The starting design is an antibody Fv that sits against small ribosomal subunit protein bS6 from Candidatus Beckwithbacteria, mainly through its CDR-H2 loop. All structures and binding effects here are computed rather than measured, and may be mistaken.

Target sequence: MSSYELTLVFREDTKDAQSQAKTLVAGIIKTTKVWGVRDLAYPIMGQKRGNYFHLELELEPNQVAPLDKTIRQNDAILRHLLISQA

Starting design: VH: QVQLQQSGPRLVRPSQTLSLTCAISGDSISSSSNAWSWIRQSPSRGLEWLGRTLYIIAWINDYAVSVKSRITVNPDTSRNQFTLQLNSVTPEDTALYYCARESSPGGPDLLYLDYWGQGTLVTVSS VL: QSALTQPASVSGSPGQSITISCTGTSSDDVNYDYVSWYQQHPDKAPKVLLYEVSKRPSGVSSRFSGSKSGNTASLTISGLQAEDQADYHCSSLTSSHETVFGGGTKLTVL

Numbering is sequential along each chain. Heavy-chain I56, I57 and I60 rest on the target's strands, while heavy-chain W59 and N61 make backbone-to-backbone hydrogen bonds with target A41 and D39, respectively. Heavy-chain D62 forms a salt bridge with target R38, and heavy-chain K68 with target D39. Heavy-chain P108 in CDR-H3 meets target W35, and light-chain H97 in CDR-L3 meets target R38.

The first variant is heavy-chain I57W/I60E. The original I57 contacts target T7, R79, H80 and L81, and I60 contacts target R38 and Y52. The pair likely disfavors complex formation strongly. No reliable pose emerges, so the cause is uncertain, though a bulky ring and a charge may both be poor replacements for compact hydrophobic side chains.

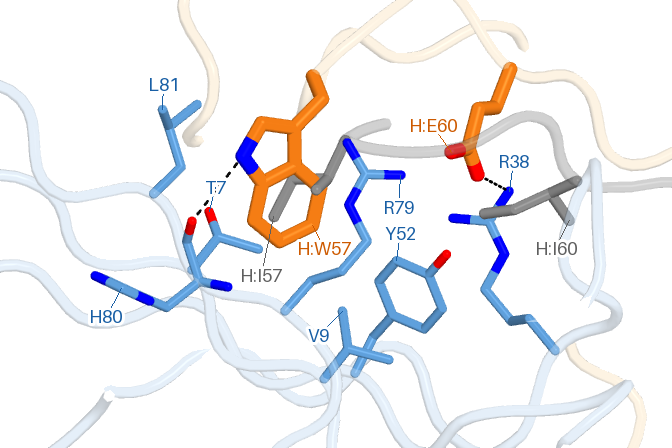
Heavy-chain I57W/I60E near target T7, R38, Y52 and H80, with old side chains gray, new ones orange and target residues blue. In every panel, a dashed line is a polar contact in that particular model; the description keeps to bonds found in a majority of the models.

Heavy-chain I60L with light-chain H97K changes two residues that lean on target R38. The combination is likely detrimental to binding relative to the working design, still the starting sequence. The leucine keeps target R38 and Y52 and adds L40, but the lysine only grazes R38, perhaps because like charges repel.

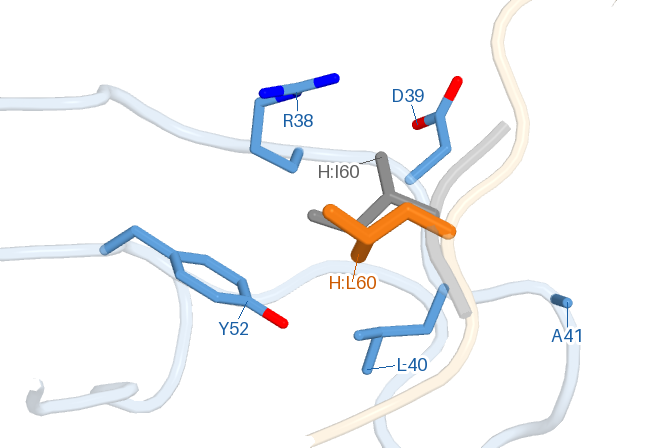
Heavy-chain I60L beside target R38, L40 and Y52.

Heavy-chain P108L with light-chain H97K alters the contacts with target W35 and R38, respectively. In this variant, the bond with the target is predicted to be weaker than in the working design. The leucine reaches both target residues and the lysine stays against R38, so lost contact does not explain it. Charge repulsion is again possible.

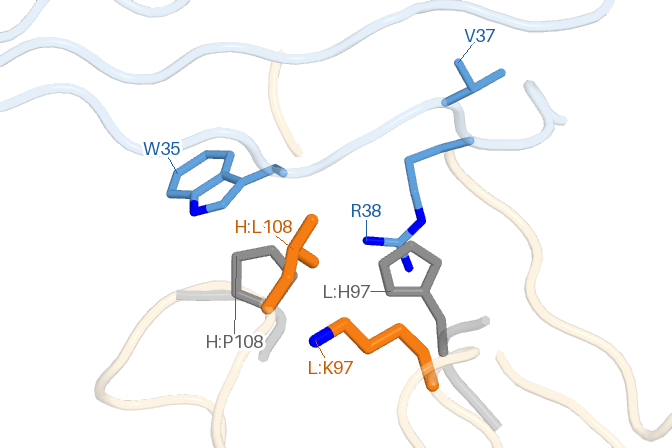
Heavy-chain P108L and light-chain H97K beside target W35 and R38.

Heavy-chain I57Y/I60W puts aromatics in place of the isoleucines facing target T7 and R79 to L81, and target R38 and Y52. This binder is expected to stick far worse than the working design. It cannot be placed with confidence, which may mean the rings are too large to lie against the strands.

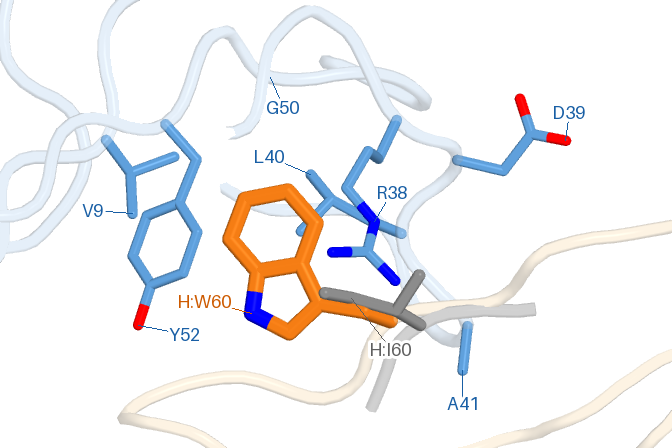
Heavy-chain I60W among target R38, D39, L40 and Y52.

Heavy-chain I57S/N61R changes the isoleucine on the target's T7 patch and the asparagine beside target D39 and A41. The predicted effect on affinity is strongly detrimental. The arginine preserves the asparagine's contacts, and light-chain H97 gains a hydrogen bond to the target W35 backbone, but the serine hardly reaches its patch. Lost hydrophobic packing is plausible, although the arginine may contribute.

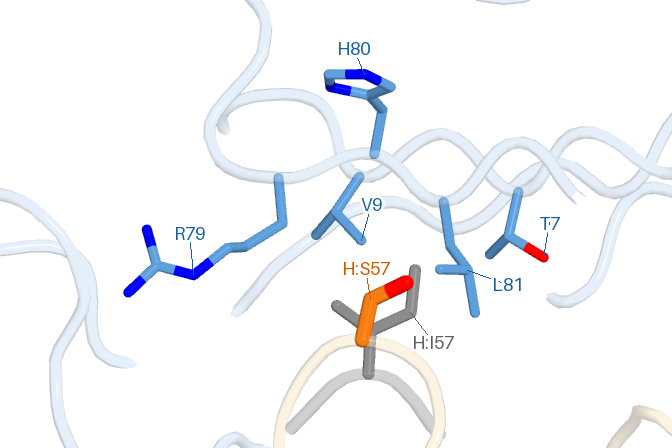
Heavy-chain I57S facing target T7, V9, R79, H80 and L81.

Heavy-chain I57V/G106D trims that same isoleucine and replaces a glycine that brushes target K33. With these substitutions, the complex is predicted to form more readily, and the variant becomes the working design. The valine holds the whole patch and adds target V9, while the aspartate still only brushes K33. A snugger fit or a loose charge attraction could be responsible.

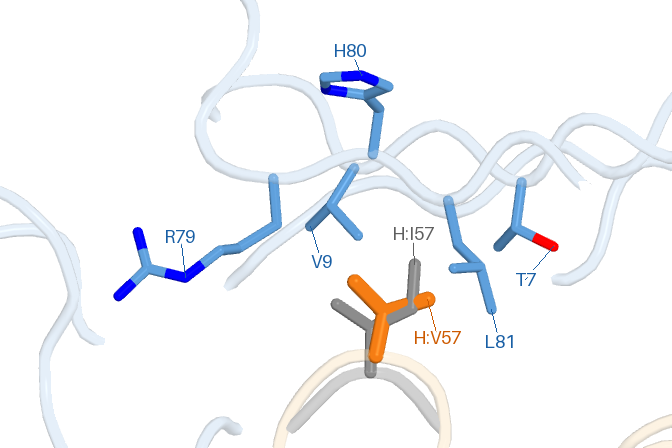
Heavy-chain I57V facing target T7, V9, R79, H80 and L81.

Next comes heavy-chain D109Y with light-chain H97K. The aspartate skims target W35, while the histidine now hydrogen-bonds to that residue's backbone and lies against target R38. The pair likely disfavors complex formation by a wide margin. The tyrosine finds no lasting contact, and the lysine loses the hydrogen bond and most of the R38 contact, which may account for part of the drop.

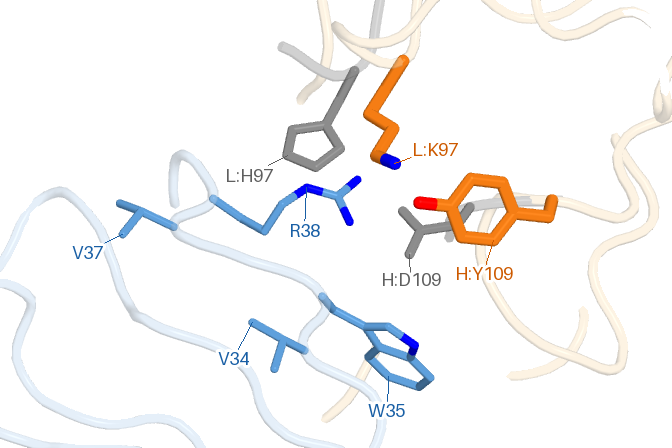
Light-chain H97K and heavy-chain D109Y near target W35 and R38.

Heavy-chain A58W/D109W enlarges two lightly engaged residues, the alanine near target L40, I44 and Y52 and the aspartate near target W35. Relative to the working design, this is likely very detrimental to binding. Heavy-chain W58 meets target L40, Y42 and I44 and hydrogen-bonds to the Y42 backbone, while heavy-chain W109 meets target K33 and W35. However, heavy-chain V57 loses target V9, so the bulk may shift the loop.

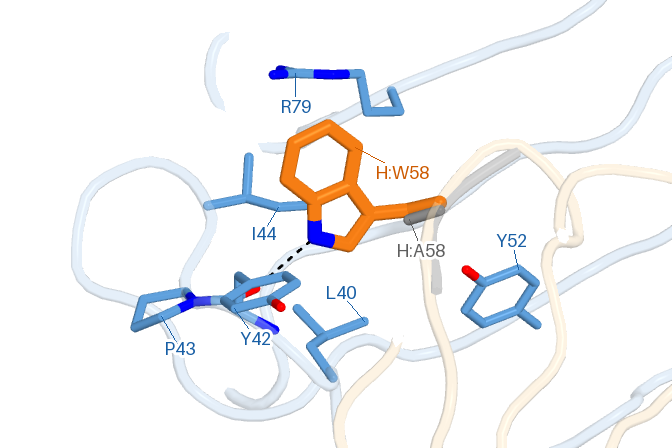
Heavy-chain A58W among target L40, Y42, I44 and Y52.

Heavy-chain V57E/P108I replaces the valine on the target's T7 patch and the proline on target W35. The modelled bond with the target is much weaker than in the working design. There is no dependable pose to inspect, but burying a carboxylate where valine fits could be costly, even with target R79 nearby.

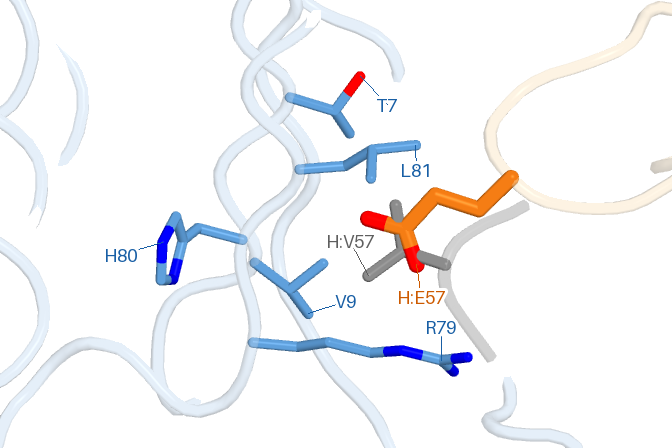
Heavy-chain V57E with target T7, V9, R79, H80 and L81.

Heavy-chain I60F/D106S changes the isoleucine against target R38 and Y52 and the aspartate at the edge of target K33. This binder is predicted to stick far worse than the working design. The phenylalanine retains both partners, and the serine has no consistent one. Poor ring fit or lost charge attraction may matter, but the contacts do not settle it.

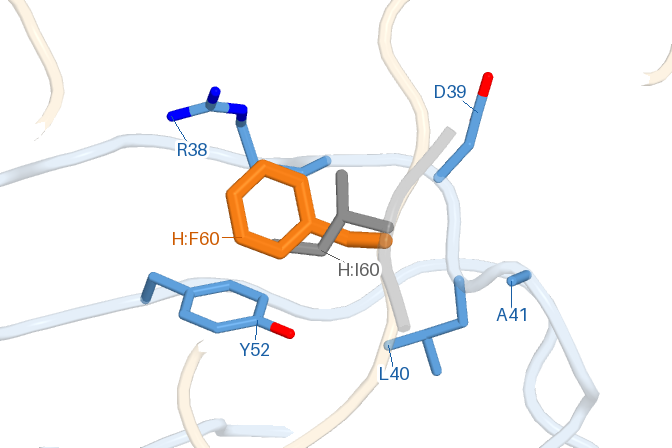
Heavy-chain I60F beside target R38, L40 and Y52.

Heavy-chain N61D alone changes the residue that pairs with the target D39 backbone and touches A41. The expected effect on affinity is severely detrimental. Both contacts survive, which suggests an electrostatic cause, since the new negative charge sits close to the acidic target D39.

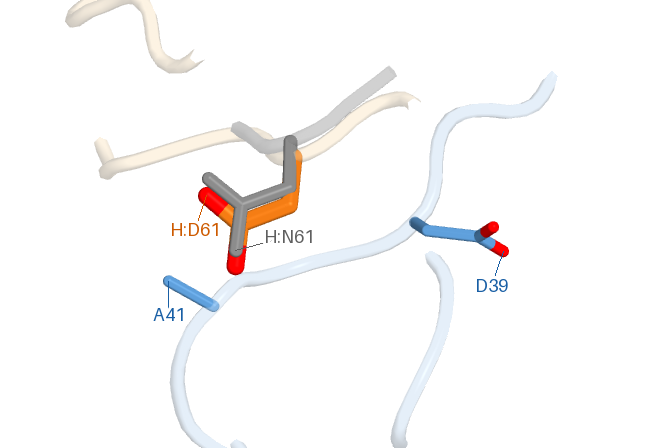
Heavy-chain N61D beside target D39 and A41.

Heavy-chain N61D/P108N combines that substitution beside target D39 with a polar replacement for the proline on target W35. With both, the complex is predicted to form far less readily. No trustworthy pose results. Because the aspartate alone already does badly, little can be concluded about the new asparagine.

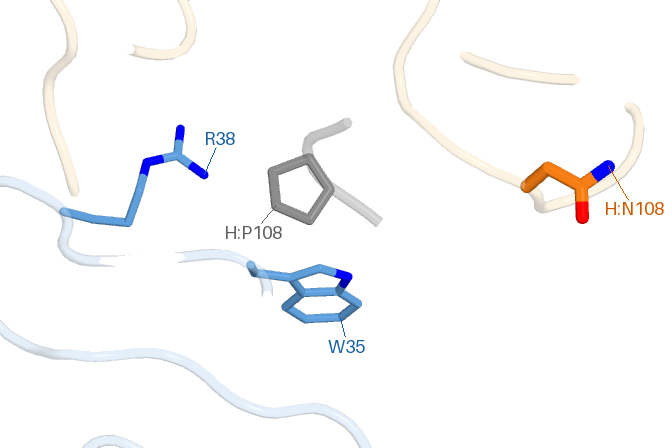
Heavy-chain P108N near target W35 and R38, with the variant laid onto the earlier design's pose.

Heavy-chain W59F shrinks an aromatic that touches target Y42 and pairs with the A41 backbone. It likely favors complex formation and is carried into the working design. The phenylalanine keeps the backbone bond but gives up Y42. Heavy-chain P75 in the framework now rests on target A41 and Y42, with a backbone hydrogen bond to Y42, while heavy-chain V57 loses target V9. The smaller ring may let the framework approach.

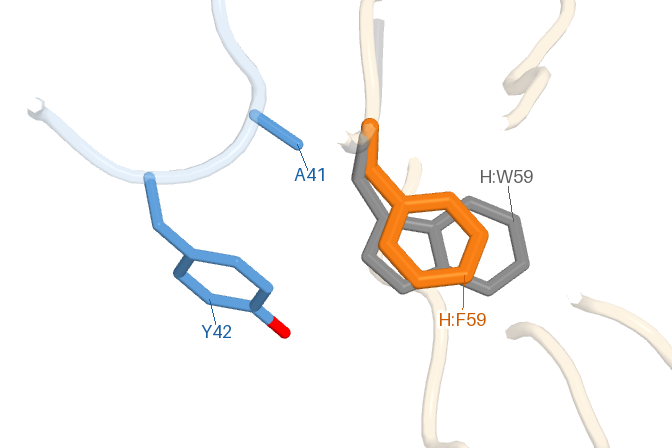
Heavy-chain W59F beside target A41 and Y42.

Heavy-chain L110I with light-chain H97Y changes a leucine with no persistent target contact and the histidine against target R38. The pair is likely beneficial for binding, and both join the working design. The isoleucine remains unengaged, and the tyrosine stays on R38. An aromatic face may suit arginine better than lysine's charge does, though an indirect effect of the isoleucine cannot be excluded.

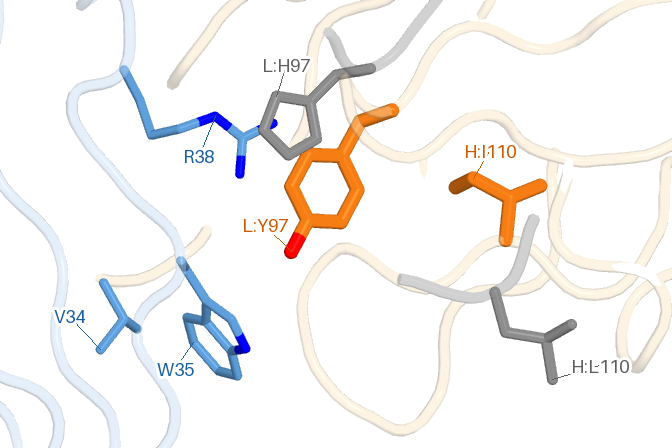
Light-chain H97Y and heavy-chain L110I with target V34, W35 and R38.

Heavy-chain I56F replaces a residue that contacts target W35 and Y52 and makes a backbone hydrogen bond to Y52. In this variant, the computed bond with the target is far weaker than in the working design. Those contacts persist and heavy-chain V57 regains target V9, so the contacts offer no explanation. The rigid ring may fit awkwardly against the two target aromatics.

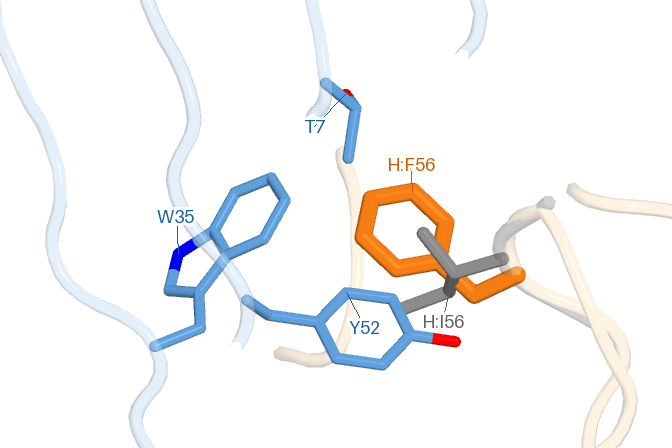
Heavy-chain I56F beside target T7, W35 and Y52.

Heavy-chain I60Y/G107F changes the isoleucine now against target R38, D39 and Y52 and a glycine that grazes target W35. This binder is expected to stick much worse than the working design. The tyrosine trades target D39 for L40, the phenylalanine still only grazes W35, and heavy-chain D109 gains a salt bridge with target K33. Crowding by the tyrosine or loss of glycine's flexibility could outweigh that gain.

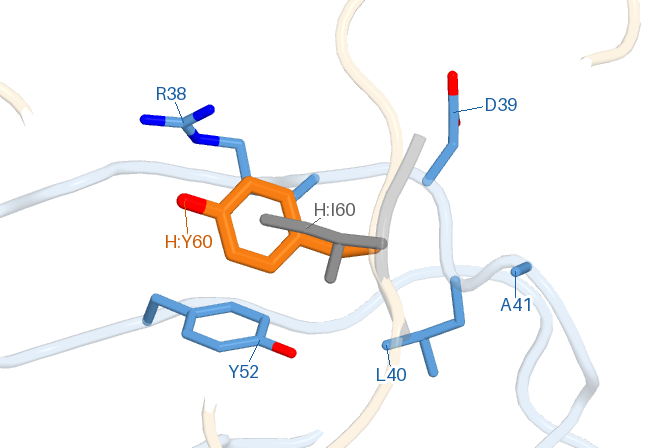
Heavy-chain I60Y among target R38, D39, L40 and Y52.

The best design overall carries heavy-chain I57V/W59F/G106D/L110I and light-chain H97Y. It is predicted to bind far better than the starting design, and its interface is modelled with confidence.

Final design: VH: QVQLQQSGPRLVRPSQTLSLTCAISGDSISSSSNAWSWIRQSPSRGLEWLGRTLYIVAFINDYAVSVKSRITVNPDTSRNQFTLQLNSVTPEDTALYYCARESSPDGPDILYLDYWGQGTLVTVSS VL: QSALTQPASVSGSPGQSITISCTGTSSDDVNYDYVSWYQQHPDKAPKVLLYEVSKRPSGVSSRFSGSKSGNTASLTISGLQAEDQADYHCSSLTSSYETVFGGGTKLTVL

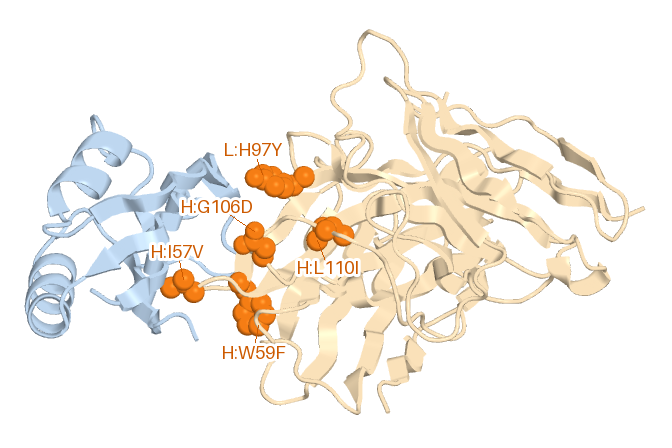
The whole final complex, with the target pale blue, the binder pale orange and side chains that differ from the start as orange spheres.

Against this target, the predictions favor compact, branched hydrophobic side chains on the strands: heavy-chain I56 on target W35 and Y52, heavy-chain V57 on target T7 and R79 to L81, and heavy-chain I60 on target R38 and Y52. Along the target's D39 to Y42 loop, they favor backbone pairing through heavy-chain F59 and a neutral N61, with heavy-chain P75 close alongside. The favored design also keeps the salt bridges from heavy-chain D62 and K68, heavy-chain P108 on target W35, and an aromatic at light-chain 97 against target R38.

The clearest things to avoid are phenylalanine at heavy-chain 56 and aspartate at heavy-chain 61, each tested alone. Paired substitutions argue less directly against aromatic or polar residues at heavy-chain 57 and 60, tryptophan at heavy-chain 58, large rings at heavy-chain 109 and lysine at light-chain 97. Predicted binding here appears to depend more on fit and compatible charge than on added contacts.